# Nanobody mutants against a Rieske iron-sulfur subunit

The target is the Rieske iron-sulfur subunit of the cytochrome bc1 complex from Nocardiopsaceae.

Target sequence: MSRRRLLGTAGAAAAVTAVSACGEPPSPQEVRRGHVVGQTTDVPEGGGKVFSHSKLVVTQPEEGEYKAFSAACTHGGCTVQEVDGEVIRCLCHGSEFDMVSGEPLAGPAKEPLAPFTVTIDGTDIILD

Starting nanobody, numbered sequentially along the chain: ELQLVESGGGLVQAGGSLTVSCAASGDISNIKQMGWSRQAPGKERELVAEITNKGKIFYADTVKGRFTISRDNAKNTLYLQMNSLKPEDTAMYYCAAWQRLTGFKAKKHWGQGTQVTVSG

Predicted structure:
Amino acid sequence: MSRRRLLGTAGAAAAVTAVSACGEPPSPQEVRRGHVVGQTTDVPEGGGKVFSHSKLVVTQPEEGEYKAFSAACTHGGCTVQEVDGEVIRCLCHGSEFDMVSGEPLAGPAKEPLAPFTVTIDGTDIILD
Amino acid sequence: ELQLVESGGGLVQAGGSLTVSCAASGDISNIKQMGWSRQAPGKERELVAEITNKGKIFYADTVKGRFTISRDNAKNTLYLQMNSLKPEDTAMYYCAAWQRLTGFKAKKHWGQGTQVTVSG
Repeated sequence: MSRRRLLGTAGAAAAVTAVSACGEPPSPQEVRRGHVVGQTTDVPEGGGKVFSHSKLVVTQPEEGEYKAFSAACTHGGCTVQEVDGEVIRCLCHGSEFDMVSGEPLAGPAKEPLAPFTVTIDGTDIILD
Repeated sequence: ELQLVESGGGLVQAGGSLTVSCAASGDISNIKQMGWSRQAPGKERELVAEITNKGKIFYADTVKGRFTISRDNAKNTLYLQMNSLKPEDTAMYYCAAWQRLTGFKAKKHWGQGTQVTVSG
């Protein structure tokens, strides 16, 4: 069972570090402030867009009004995959979130998506 | 309070068709989306189809081309027409609607479900 995967070992297995450290994408808080997340032309009115590179979902509940949330689903850490109508969906276990508030609507997730603030400059969506 | 009541489930042979209905009553204000989910024994509930109040429609890949969702706003009734049914479509089918409440809160409401069983 153990493949010599000893976390916390200072020695050669430092590697072990495992490498179990694979694969979690950076959180939005690791993204540099002032980063251009994407373009407003990609965010439908009354809906939203997942910007996977930035690990953010940006929604436009009313024309010209933009909201942003972490794309990290609060159940299990999957990235949310889509916005269907006014619903942000994580397809890993079926969690759903409100595009206006980030609050969970359905599924195993019990916590809202973390909110972020963006500024619009022309068509650029900029992480504050 | 919004109430959702499903009907039309039953036993059908593989390759057959069935329509299930969901009647919405009570506080039907500000319903933004309605849809169908299903749950087979021992499996997680999965989305089947949704329709928004603007008429935009979404389908799970497993039902595209076979199932059609529609809504009759005059009757406050949601339909799911299921064609070319397969044994793997056997499940309890749940109607859901989500409603925007005062203060930016939203709530998702579920019906009690209607059983669809596909034999063969």

All structures and outcomes here are computed predictions, with no binding measured.

## CDR1, CDR2 and their surroundings

The starting nanobody is the current lead until a mutant outranks it. Its Glu50 forms a salt bridge with target Arg89 near Glu96, and its Ala106 grazes target Asp98 and Leu105. What happens with tyrosine in place of Glu50 and lysine in place of Ala106?

Result: The mutant ranks lower and has no reliable pose. Losing the salt bridge may matter, but the two mutations cannot be separated.

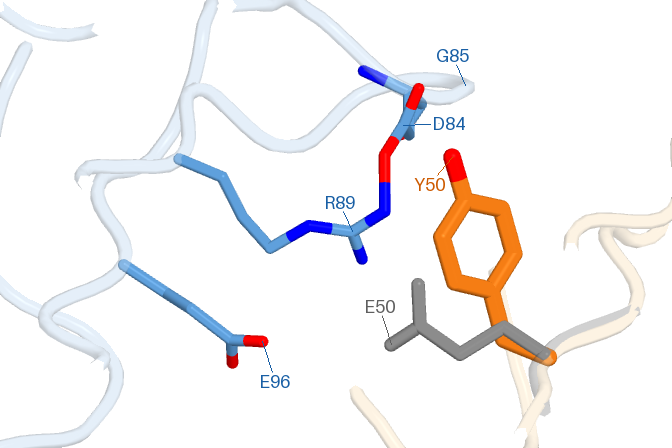
Tyrosine (orange) in place of Glu50 (gray), overlaid on the earlier pose near target Asp84, Arg89 and Glu96 (blue). Throughout, dashed lines are the polar contacts of just the one model drawn; the discussion ignores those that don't recur across predictions.

Binder Gln33 hydrogen-bonds to the backbone of target Asp84 and Glu86 and touches Gly85, while binder Phe58 rests on target Asp84 and Gly85. How does threonine in place of Gln33 fare with lysine in place of Phe58?

Result: The pair ranks worse, and its placement is uncertain. This comparison alone cannot say which mutation is responsible.

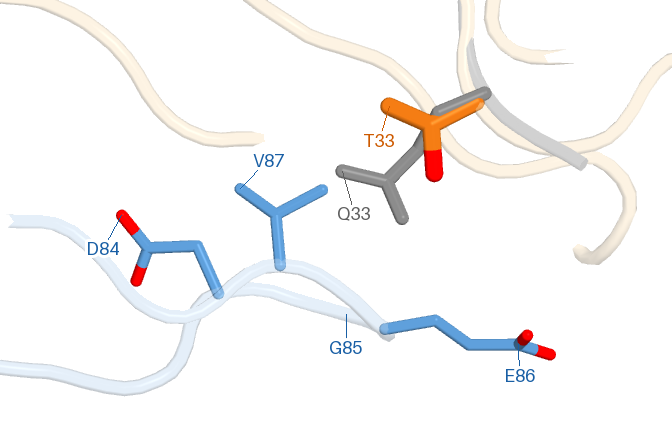
Threonine in place of Gln33, overlaid on the earlier pose near target Asp84, Gly85 and Glu86.

What does alanine in place of Phe58 do, removing the ring that lies against target Asp84 and Gly85?

Result: It ranks lower, without a dependable pose. Alanine probably gives up packing and offers nothing in exchange.

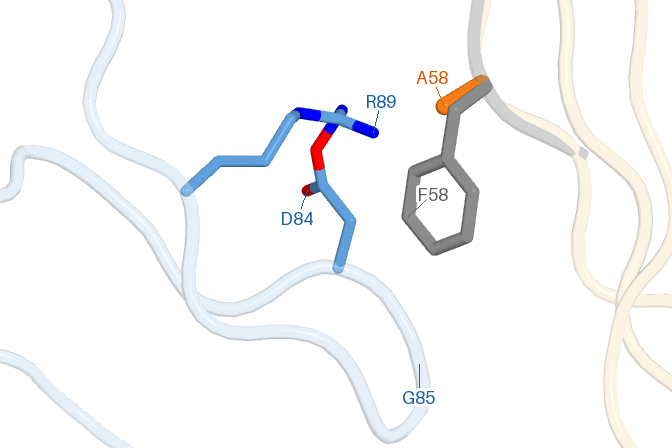
Alanine in place of Phe58, overlaid on the earlier pose near target Asp84 and Gly85.

At the same contact with target Asp84 and Gly85, what about lysine in place of Phe58 alone?

Result: This mutant ranks far higher and becomes the current lead. Lys58 forms salt bridges with target Glu82 and Asp84 and still packs against the latter, suggesting that this acidic patch prefers a positive charge despite nearby Arg89. Threonine at binder position 33 therefore probably pulled the earlier pair down.

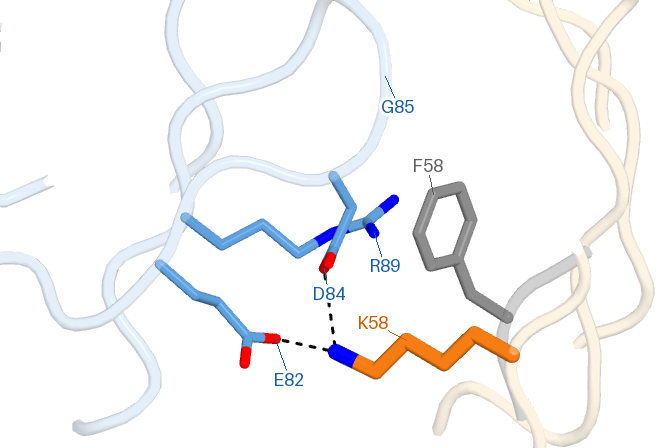
Lysine in place of Phe58, with target Glu82, Asp84 and Arg89.

## The loops facing the target's charged strands

Binder Glu50 pairs with target Arg89 close to Asp84, and binder Phe104 leans on target Val100. What follows from proline in place of Glu50 and arginine in place of Phe104?

Result: The mutant ranks far worse, and the pose shifts. Pro50 only brushes target Glu96, while binder Arg104 stays against target Val100 and forms salt bridges with Glu62 and Glu65 near Lys67. Binder Gln33 loses its bond to target Asp84, and binder Lys58 loses its bridge to target Glu82 and its packing on Asp84. These losses seem to outweigh the gains, though either mutation could cause the shift.

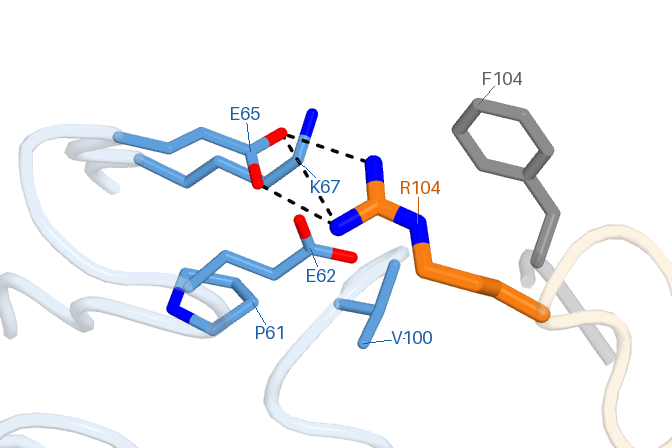
Arginine in place of Phe104, with target Glu62, Glu65, Lys67 and Val100.

In CDR3, Lys108 makes a salt bridge with target Glu96, close to Arg89. How does asparagine in place of Lys108 compare?

Result: It ranks far lower and cannot be placed reliably. A short, neutral amide presumably cannot replace the charge pairing.

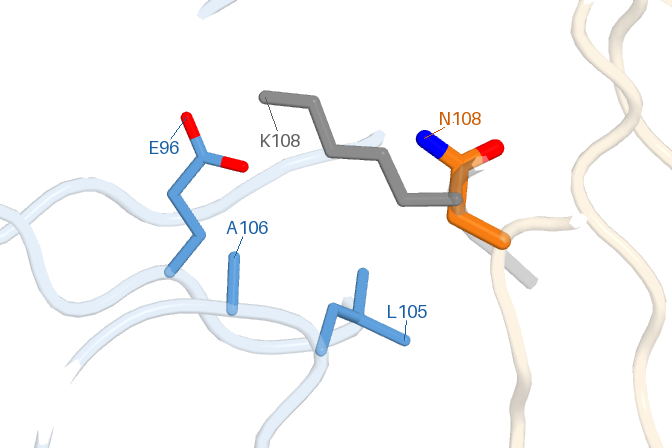
Asparagine in place of Lys108, with target Glu96 and Leu105.

In CDR1, Gln33 hydrogen-bonds to the backbone of target Asp84 and Glu86. What is the effect of tyrosine in place of Gln33?

Result: The mutant ranks much worse, with no clear pose. A bulky ring probably cannot reproduce the flexible amide's hydrogen bonds.

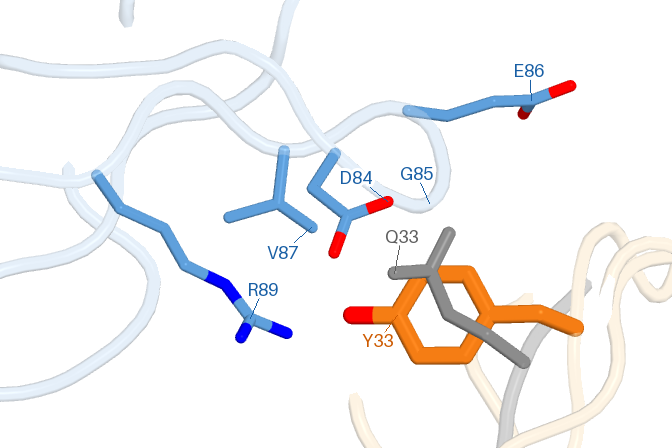
Tyrosine in place of Gln33, with target Asp84, Gly85 and Glu86.

What about tyrosine in place of Lys108, the binder's salt-bridge partner for target Glu96?

Result: It ranks far lower, and its position is unresolved. Tyrosine reaches further than asparagine, so missing charge is the likelier shared problem.

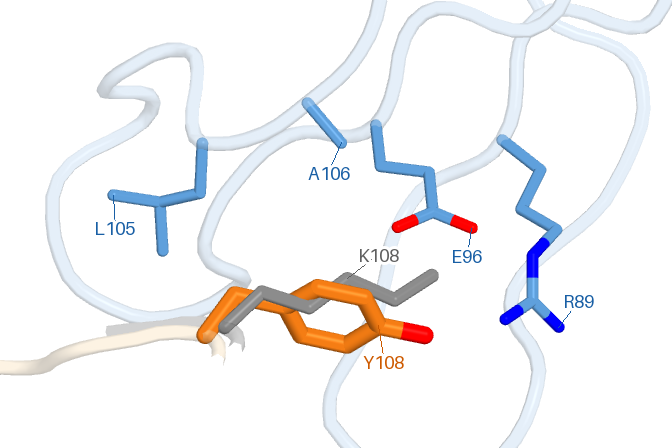
Tyrosine in place of Lys108, overlaid on the earlier pose near target Arg89 and Glu96.

Binder Lys58 bridges to target Glu82 and Asp84, whereas binder Lys107 scarcely reaches target Leu105. How do asparagine in place of Lys58 and isoleucine in place of Lys107 fare?

Result: Together they rank far worse and yield no trustworthy pose. The lost salt bridges are the likelier cause, although neither mutation is tested alone.

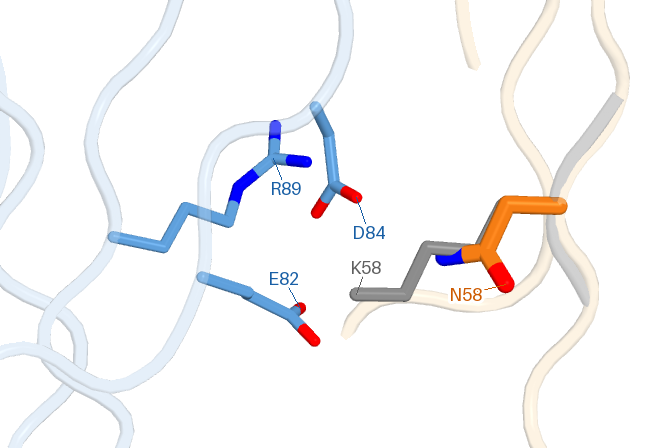
Asparagine in place of Lys58, overlaid on the earlier pose near target Glu82 and Asp84.

Arg100 in CDR3 forms salt bridges with target Glu86 and Asp98 and lies against Val100. What does lysine in place of Arg100 do?

Result: Despite keeping the charge, it ranks far lower, with uncertain placement. Arginine's longer reach and broad guanidinium group may be needed to span these carboxylates.

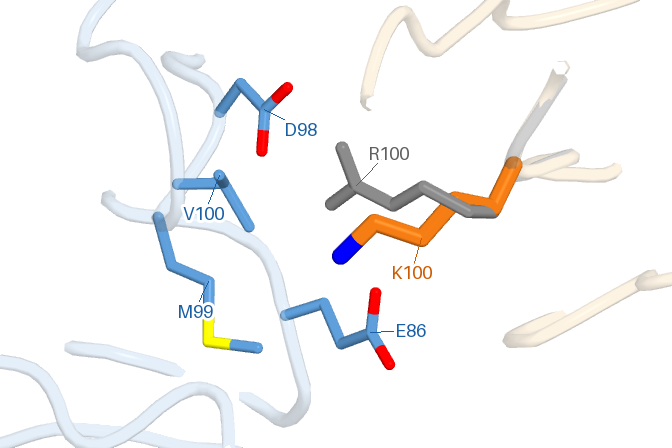
Lysine in place of Arg100, overlaid on the earlier pose near target Glu86, Asp98 and Val100.

Binder Glu50 pairs with target Arg89, and binder Ala106 skims target Asp98 and Leu105. What comes of leucine in place of Glu50 with valine in place of Ala106?

Result: The mutant ranks much worse. Val106 makes a backbone hydrogen bond with target Asp98 and packs against Leu105. Binder Lys32 gains a salt bridge to target Glu86 and, like binder Gln33, now touches target Gly85. However, binder Leu50 hardly reaches target Glu82 or Arg89, binder Gln33 loses its bond to target Glu86, and binder Trp98 leaves target Asp98. The missing Glu50 salt bridge may be decisive, but it is not isolated.

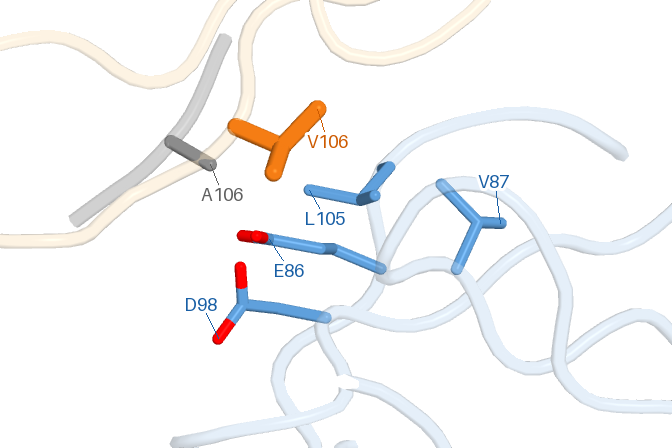
Valine in place of Ala106, with target Asp98 and Leu105.

What happens with glutamate in place of Lys108, reversing the charge that pairs with target Glu96?

Result: This mutant ranks far lower and lacks a credible pose. Repulsion from target Glu96 probably compounds the loss of the salt bridge.

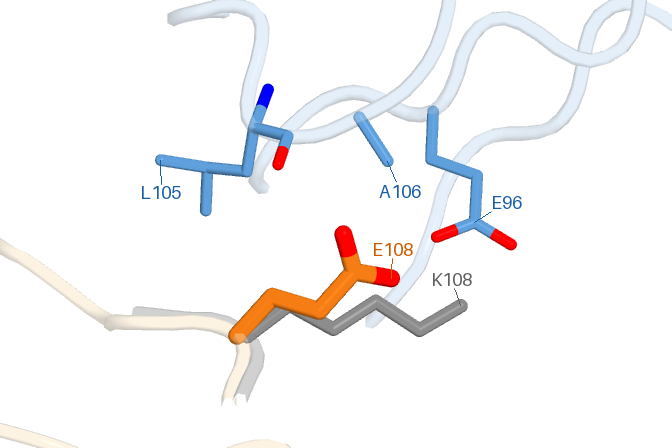
Glutamate in place of Lys108, overlaid on the earlier pose near target Glu96 and Leu105.

## Around target Gly85, Asp98 and Leu105

Thr52 in CDR2 just reaches target Gly85, and Trp98 in CDR3 covers target Val87, Asp98 and Leu105. How does glutamate in place of Thr52 fare with tyrosine in place of Trp98?

Result: The mutant ranks higher, and both mutations pass into the current lead. Glu52 packs against target Gly85 and hydrogen-bonds to its backbone. Binder Tyr98 rests on target Glu86, Val87 and Leu105, and hydrogen-bonds to target Asp98 and the Glu86 backbone. Either mutation, or both, could supply the gain.

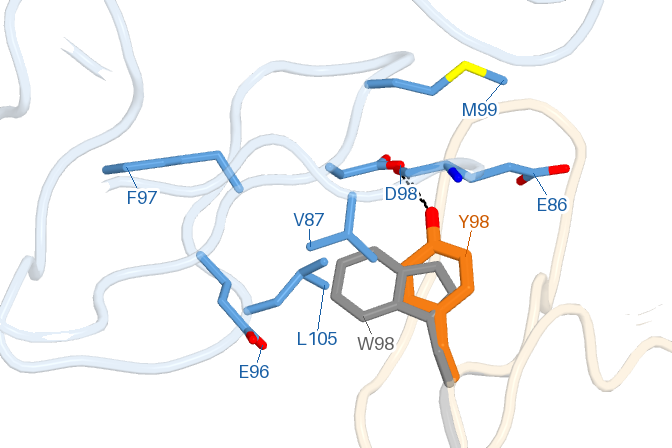
Tyrosine in place of Trp98, with target Glu86, Val87, Asp98 and Leu105.

What about aspartate in place of Tyr98, whose side chain contacts target Glu86, Val87, Asp98 and Leu105?

Result: It ranks far worse, with no dependable placement. The mutation probably sacrifices nonpolar packing while putting a negative charge beside the target's carboxylates.

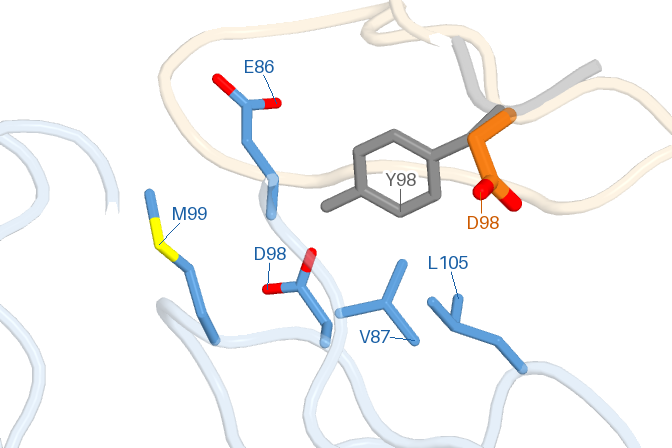
Aspartate in place of Tyr98, with target Glu86, Asp98 and Leu105.

Binder Arg100 bridges to target Glu86 and Asp98, while binder Ala106 lightly touches target Asp98 and Leu105. What follows from lysine in place of Arg100 plus proline in place of Ala106?

Result: The pair ranks much lower. Pro106 packs against target Asp98, but binder Lys100 only grazes target Glu86, Asp98 and Val100, and binder Phe104 leaves target Val100. Given its earlier result alone, the lysine could account for the drop.

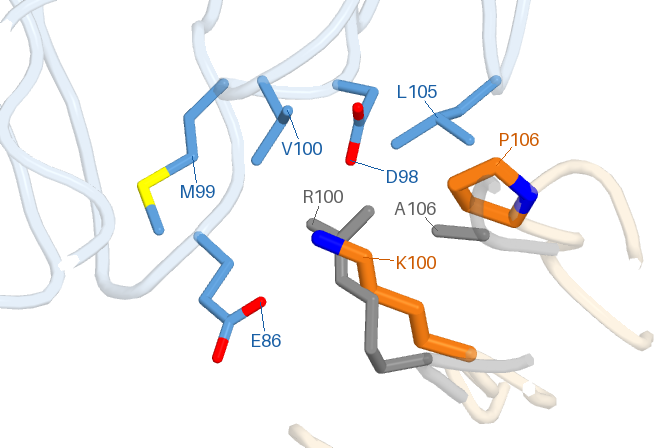
Lysine in place of Arg100 and proline in place of Ala106, with target Glu86, Asp98 and Val100.

How does aspartate in place of Ala106 compare, at that same faint contact with target Asp98 and Leu105?

Result: The mutant ranks far worse, and no reliable pose emerges. Repulsion from target Asp98 is a plausible reason, since charges interact even without close packing.

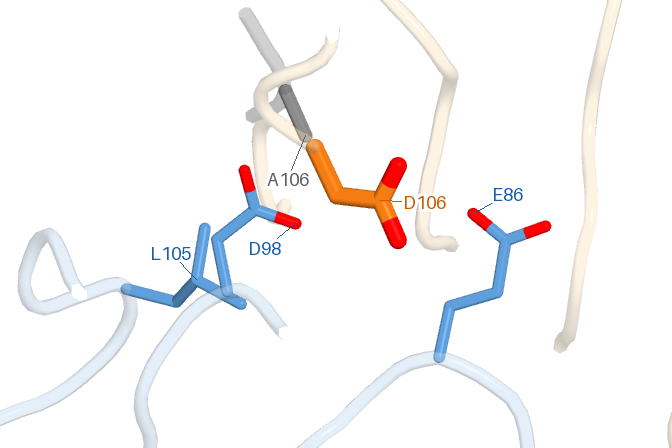
Aspartate in place of Ala106, overlaid on the earlier pose near target Asp98 and Leu105.

Binder Tyr98 hydrogen-bonds to target Glu86 and Asp98 and rests on Leu105, which binder Lys107 merely brushes. What do lysine in place of Tyr98 and tyrosine in place of Lys107 do?

Result: They rank far lower, leaving the pose uncertain. The partly nonpolar site may disfavor even a positive charge, though Tyr107 could also be responsible.

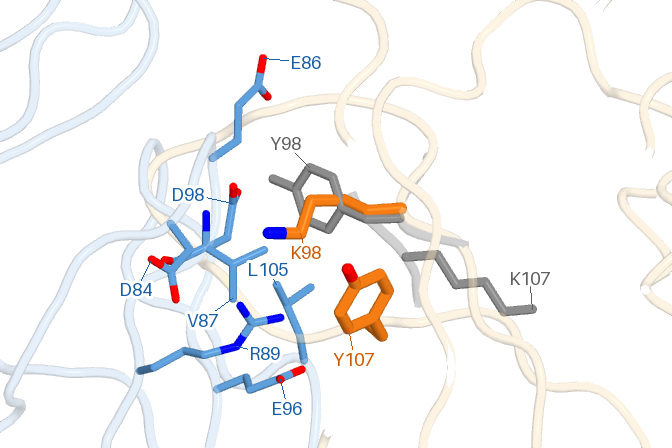
Lysine in place of Tyr98 and tyrosine in place of Lys107, overlaid on the earlier pose near target Glu86, Asp98 and Leu105.

What is the effect of leucine in place of Tyr98, which hydrogen-bonds to target Glu86 and Asp98 and packs against Val87 and Leu105?

Result: It ranks better and becomes the current lead. Leu98 packs against target Glu86 and Leu105 without those hydrogen bonds, and binder Lys58 no longer sits close to target Arg89. A compact nonpolar side chain may fit more easily, but the contacts do not fully explain the gain.

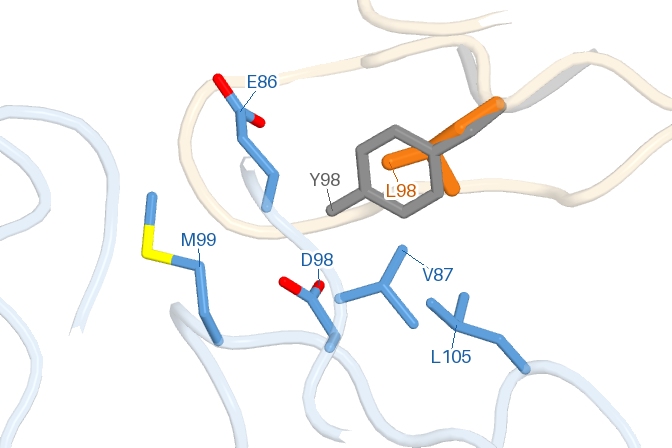
Leucine in place of Tyr98, with target Glu86, Val87, Asp98 and Leu105.

## The whole interface

The best design carries glutamate in place of Thr52, lysine in place of Phe58 and leucine in place of Trp98. It ranks far higher than the start, with a confidently predicted interface.

Final sequence: ELQLVESGGGLVQAGGSLTVSCAASGDISNIKQMGWSRQAPGKERELVAEIENKGKIKYADTVKGRFTISRDNAKNTLYLQMNSLKPEDTAMYYCAALQRLTGFKAKKHWGQGTQVTVSG

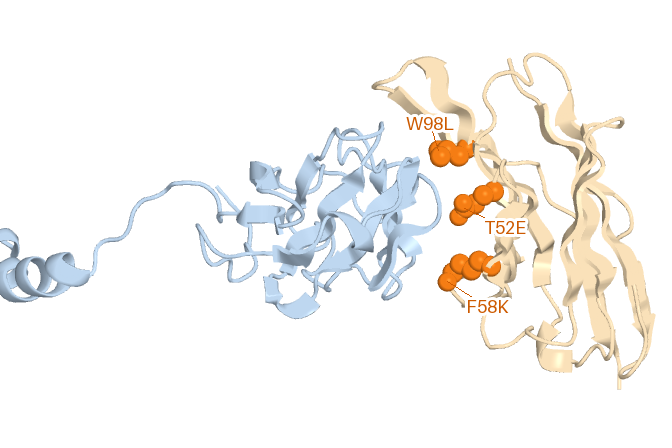
The final complex, with the target pale blue, the binder pale orange and side chains that differ from the start as orange spheres.

The predictions favor positive side chains matched to the target's acidic patches: binder Lys58 for target Glu82 and Asp84, binder Arg100 for target Glu86 and Asp98, and binder Lys108 for target Glu96. They also favor binder Gln33 against the target's backbone, and an uncharged packing residue at binder position 98, with leucine the best of those tried. Binder Glu50, facing target Arg89, and binder Glu52, on target Gly85, look worth keeping, although neither is varied alone.

In the binder, the predictions argue against removing those positive charges, exchanging Arg100 even for lysine, putting tyrosine or probably threonine at position 33, and placing aspartate at position 98 or 106.